User: Which surface does this minibinder cover on its target, a DJ-1/PfpI domain-containing protein?

Target: MAGKRALVILAKGAEEMETVIPVDVMRRAGIAVTVAGLAGKEPVQCSRDVMICPDSSLEDARKQVWF

Starting binder: ELFDFDGDEVLSLIFIGDEGSPLYNVLIASTRSGNFYYRDARTGRLRRRRFSRRNLVRDFIRVLREAPGLTPEEYERLIRELEEAQRRRERRRQ

The predicted pose of the binder on its target:
Amino acid sequence: MAGKRALVILAKGAEEMETVIPVDVMRRAGIAVTVAGLAGKEPVQCSRDVMICPDSSLEDARKQVWF
Amino acid sequence: ELFDFDGDEVLSLIFIGDEGSPLYNVLIASTRSGNFYYRDARTGRLRRRRFSRRNLVRDFIRVLREAPGLTPEEYERLIRELEEAQRRRERRRQ
Repeated sequence: MAGKRALVILAKGAEEMETVIPVDVMRRAGIAVTVAGLAGKEPVQCSRDVMICPDSSLEDARKQVWF
Repeated sequence: ELFDFDGDEVLSLIFIGDEGSPLYNVLIASTRSGNFYYRDARTGRLRRRRFSRRNLVRDFIRVLREAPGLTPEEYERLIRELEEAQRRRERRRQ
């Protein structure tokens, strides 16, 4: 998957496995994955209270790509 | 701004596109009910897949197979890498 990128937008209450497993799968395939926090770059409290640290805020990640 | 999922709360979004491109070609939505929503590449229609927590890796690989935005070669490489990683982990536990 060289030449591909992904943006994963993470919100409070997200399911940890449904977030982390796709990220792991895509990264192993060579996809450049950015995990972006919807509310900012602070750790996100997920549904089972695992705190996931995004790579950046969504605001910053959007500056790098067009929607 | 997101698709209306009939009350199924969206918890994360996955956009996949070509590196260096300003546009994303694939959107996958993950929801509170444990569903992934994506647009089927062959039909152009929105699909919903419920994922088992027991088999999330298998289920997500199936979504990638059905979603547009990956060449067949990219898809095959992804599958092979995951299968090899699983085999390595199983062998090391012997």

Expert: The binder's second strand pairs with the target's backbone from G3 to A11, while its first helix covers the target's I21, P22, V25 and M26. All structures and outcomes here are computed, with no experimental check. Each variant is compared with the template, the best design so far.

User: I claim that changing the binder's I, G and D to L at positions 16, 17 and 18 improves binding. Agree or disagree?

Expert: Disagree; predicted binding is worse. In the template, these residues respectively touch the target's M26, hydrogen-bond to R5's backbone and form a salt bridge with K4. The variant has no reliable pose, so its contacts cannot explain the loss.

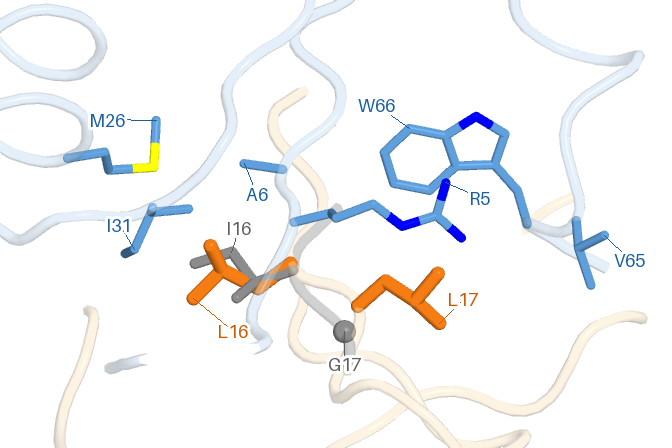
I to L at position 16 and G to L at 17 near target R5, M26 and W66, with old side chains gray, new ones orange and target residues blue. In every panel, a dashed line is a polar contact in that particular model; the discussion ignores those that don't recur across predictions.

User: Report the expected outcome of F to L at position 15 with V to E at 57.

Expert: Likely improved, making this the template. The pose shifts. Binder L15 keeps its backbone bond and packing with target L7 but leaves I9 and F67, while position 57 moves from target I21 to V25. Leucine may fit this strand better, though neither edit is tested alone.

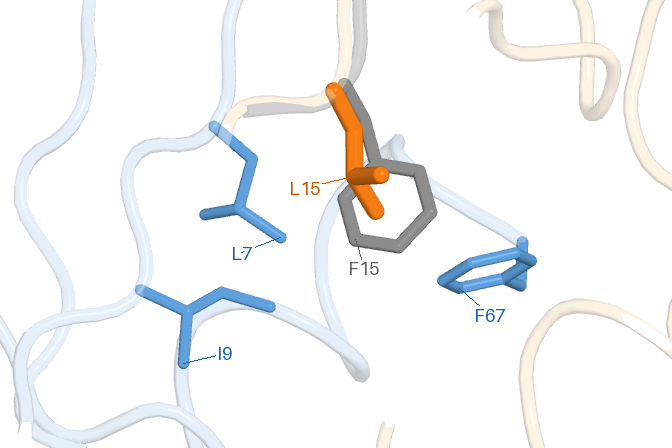
F to L at position 15, beside target L7, I9 and F67.

User: What is expected from T to Q at position 31 with Y to F at 75?

Expert: Probably much weaker binding. Binder position 31 still touches target E15, and position 75 trades target F67 for V65 and W66. Binder Y24 loses its hold on target W66 and F67, which may be the cost.

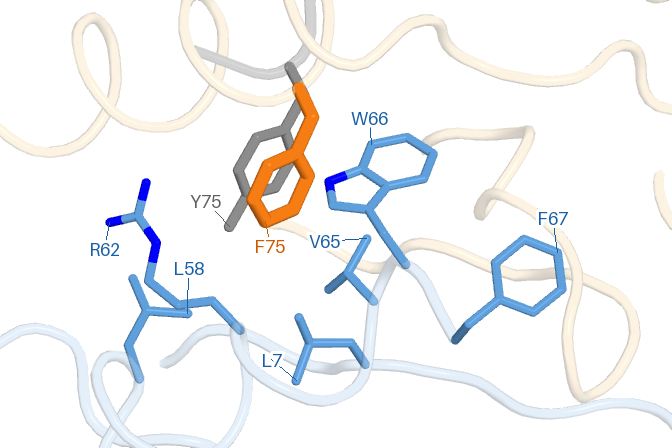
Y to F at position 75, near target R62, V65, W66 and F67.

User: Do G to Q at position 17, T to S at 31 and E to V at 83 favour binding?

Expert: They strongly disfavour it in the prediction. Binder Q17 adds a hydrogen bond to target W66, S31 leaves target E15 for G13 and A14, and V83 stays on target L38. Binder R53 comes off target I21 and V25, a loss the new bonds may not offset.

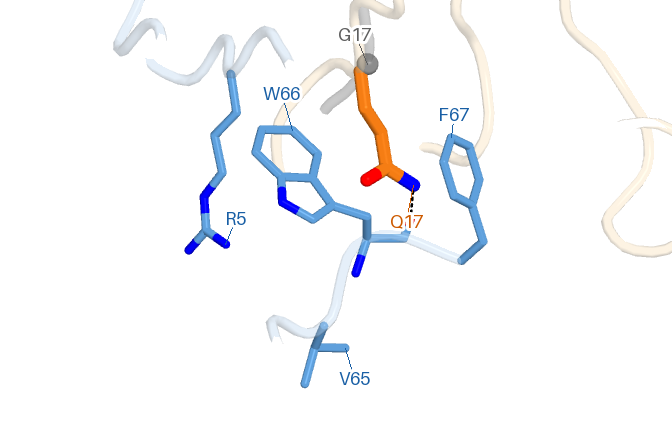
G to Q at position 17, near target R5 and W66.

User: Are F to I at position 5, P to A at 68 and I to R at 79 worth pursuing?

Expert: Yes, predicted binding is far better, and this becomes the template. Binder position 5 stays clear of the target, A68 grazes target M1, and position 79 gives up target L58. The benefit may be indirect: the pose shifts, bringing binder L2 onto target L38 and binder R53 into a salt bridge with target E15.

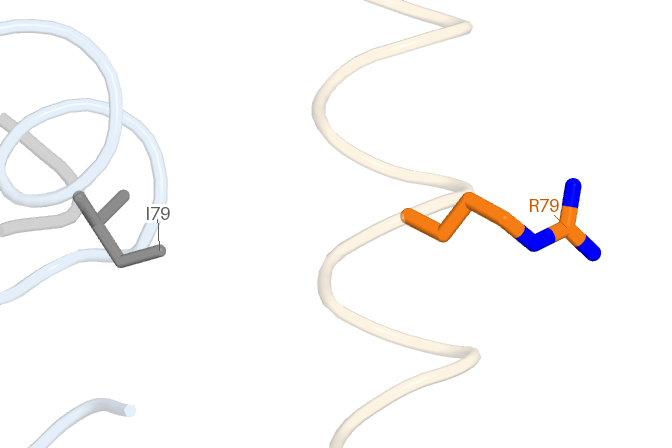
I to R at position 79, with the old binder overlaid on the new pose and no target residue close enough to draw.

User: I say L to W at position 13 with L to M at 78 binds better. Agreed?

Expert: No, it is predicted to be about equal. Binder W13 retains target I9 and also reaches A11 and L38, while position 78 moves from target A29 to M1. Binder E57 loses a salt bridge with target R28, so gains and losses may cancel.

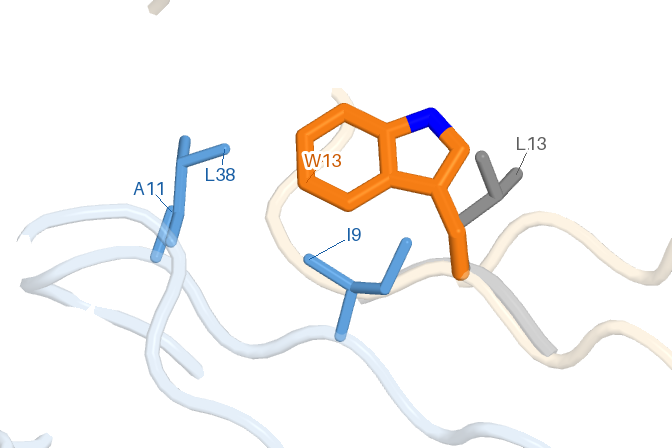
L to W at position 13, beside target I9, A11 and L38.

User: Give the expected outcome of R to K at position 53 with E to G at 81.

Expert: Likely comparable to the template. Lysine keeps the positive charge, preserving both the salt bridge with target E15 and the proximity to like-charged R48. Glycine removes only a faint contact with target R28 and A29.

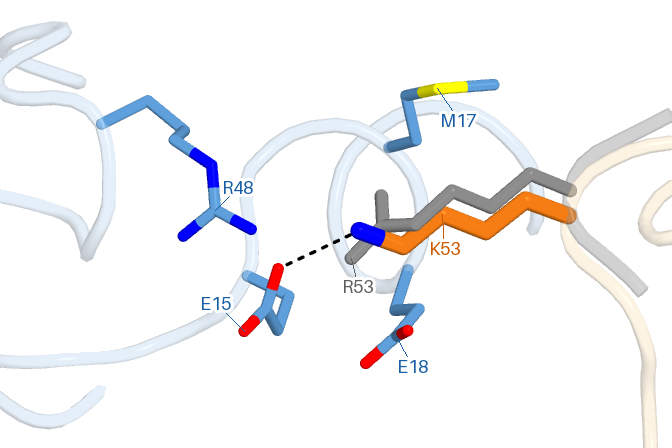
R to K at position 53, near target E15 and R48.

User: What should L to W at position 11 with I to Y at 16 do?

Expert: Probably diminish binding. Binder W11 adds target G13 to its contact with A14, and Y16 rests on target K4 and I31, where isoleucine made only light contacts. Binder Y24 loses its hydrogen bond to target R5, perhaps because the bulkier strand sits differently.

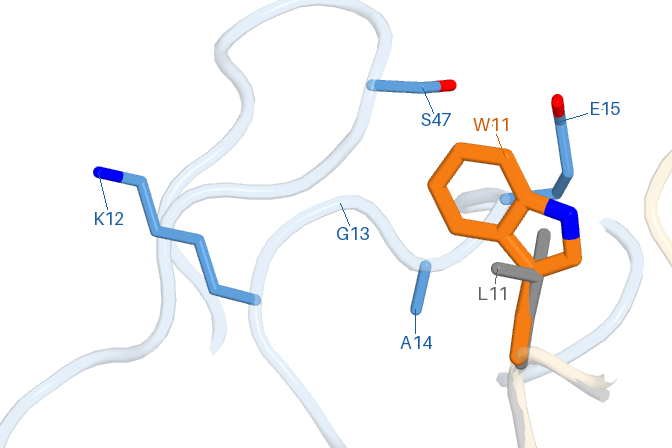
L to W at position 11, beside target G13 and A14.

User: Does I to Y at position 16 favour binding alongside P to V at 22 and A to T at 85?

Expert: The prediction leans neither way. Binder Y16 gains target M1, K4 and I31, position 22 remains peripheral, and position 85 stays on target R28. Tyrosine seems tolerable here, which casts suspicion on W11 in the previous variant.

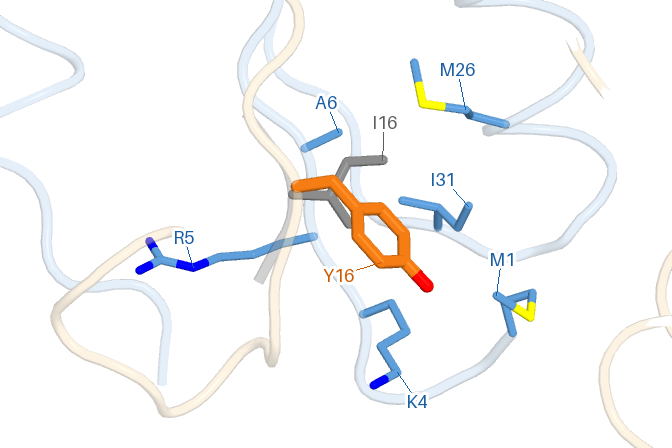
I to Y at position 16, near target M1, K4 and I31.

User: Is L to Y at position 15 with L to M at 64 worth pursuing?

Expert: No, modelled binding is worse. Binder Y15 keeps its backbone bond to target L7 but packs against F67 instead, and position 64 loses light contacts with target M26 and I31. The pose shifts, and binder D18 and S21 lose hydrogen bonds to target R5. Again, position 15 may prefer leucine to a ring.

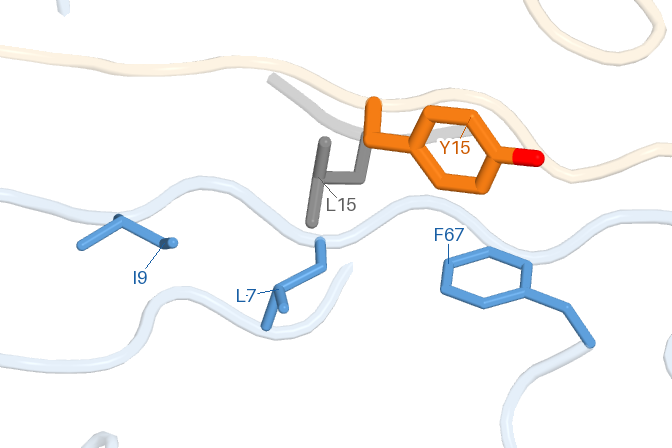
L to Y at position 15, near target L7, I9 and F67.

User: My claim is that G to A at position 17 with L to Y at 82 binds better. Do you agree?

Expert: Agreed, as a prediction, and both edits enter the template. Binder A17 keeps the backbone bond to target R5 and adds packing against it. Position 82 trades target V25 for R27 while keeping R28. Alanine suits a strand better than glycine, and tyrosine can lie along arginine side chains, so either could help.

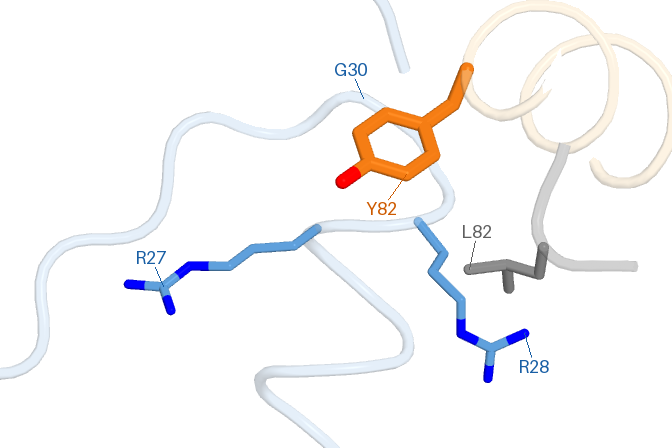
L to Y at position 82 near target R27 and R28, with the old binder overlaid on the new pose.

User: Report the expected result of E to S at position 1, Y to P at 24 and F to M at 36.

Expert: Likely improved, so the template takes all three. Binder position 1 remains marginal. Position 24 exchanges target R5, L7 and V65 for W66, whose flat ring suits proline. Position 36 releases target P22, and binder F51 takes over there. No single edit can be credited.

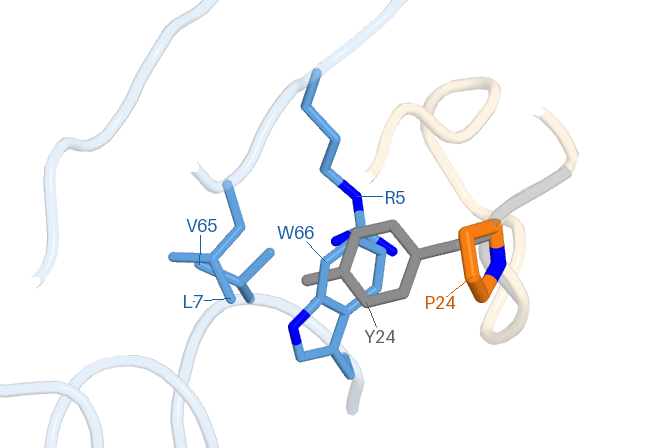
Y to P at position 24, near target R5, L7, V65 and W66.

User: What is expected of S to P at position 12 with F to A at 60?

Expert: Probably a large drop in binding. Binder P12 presses on target V8 and T19, and neighbouring L11 loses its backbone bond to target A11. Binder A60 touches target I21 and V25 but lacks phenylalanine's reach to P22 and M26. Disturbed strand pairing and lost hydrophobic cover are both plausible causes.

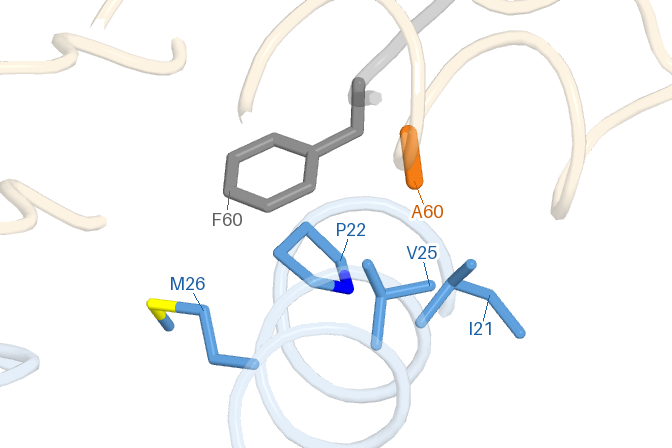
F to A at position 60, facing target I21, P22, V25 and M26.

User: Do D to P at position 18, E to P at 19 and Y to A at 82 help or hinder binding?

Expert: Neither, the prediction suggests. The binder loses its salt bridge with target K4 and its backbone bond to G3, though P19 still rests on both. Position 82 moves from target R28 to A29. The lost interactions appear dispensable.

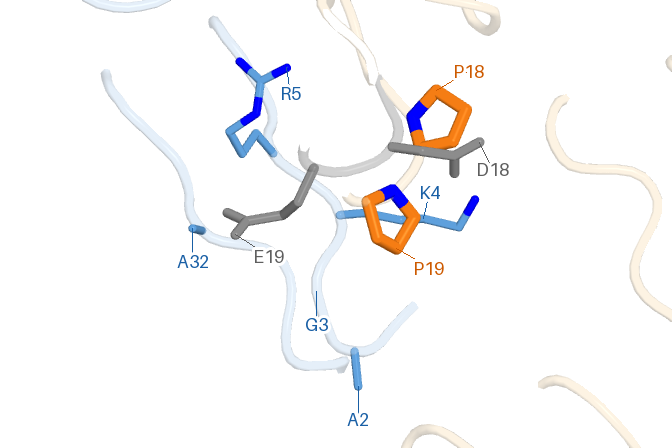
D to P at position 18 and E to P at 19, near target G3 and K4.

User: Would you pursue L to V at position 13, I to F at 16 and S to Y at 21?

Expert: No, computed binding is far worse. Binder V13 keeps its backbone bond to target I9 but stops packing against it, F16 leaves target K4 for A6 and I31, and position 21 loses its bond to target R5. Since a ring is tolerated at 16 elsewhere, the other edits are likelier suspects.

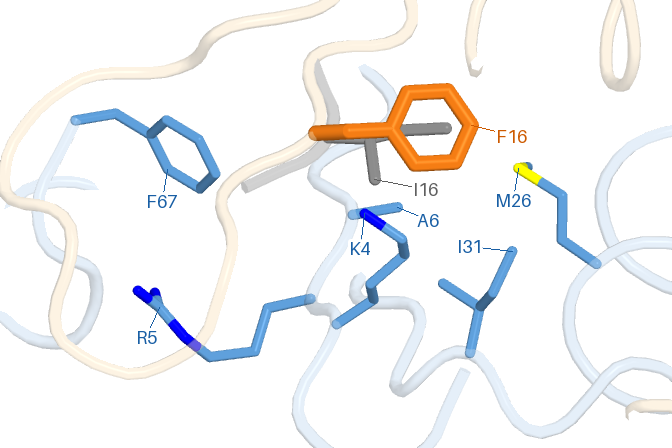
I to F at position 16, near target K4, A6 and I31.

User: I claim L to V at position 2, D to E at 18 and P to I at 24 improve binding. Agree or disagree?

Expert: Disagree; predicted binding is about equal. Binder V2 loosens its contact with target I9 and L38, but E18 preserves the salt bridge with target K4, and I24 still covers target W66.

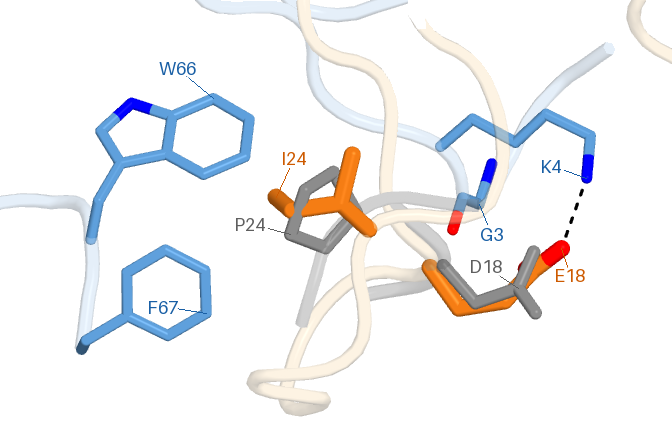
D to E at position 18 and P to I at 24, near target K4 and W66.

User: Which design is best overall, and what does this target want?

Expert: The template that gained S1, P24 and M36 has a confident modelled interface and is predicted to bind far better than the start: SLFDIDGDEVLSLILIADEGSPLPNVLIASTRSGNMYYRDARTGRLRRRRFSRRNLERDFIRVLREAAGLTPEEYERLRREYEEAQRRRERRRQ

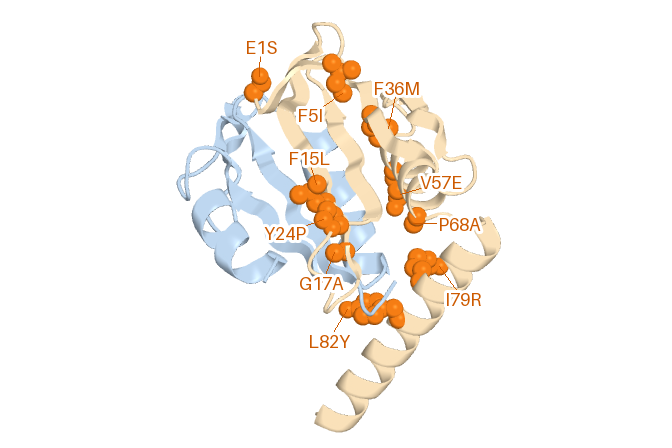
The final complex, target pale blue and binder pale orange, with side chains that differ from the start as orange spheres.

The predictions favour a binder strand whose positions 11, 13, 15 and 17 pair with the target's A11, I9, L7 and R5. They favour leucine at 11 and 15, a side chain large enough at 13 to reach target I9, and alanine at 17. Hydrophobic binder residues F51, L56, F60 and L64 cover the target helix from M17 to M26, and proline or isoleucine at binder position 24 covers target W66. Charge at binder position 18 looks optional.

With the caution that edits come in groups, the predictions argue against proline at binder position 12, large residues at 17, rings at 11, 15 or 21, replacing T31, and shrinking L13 or F60.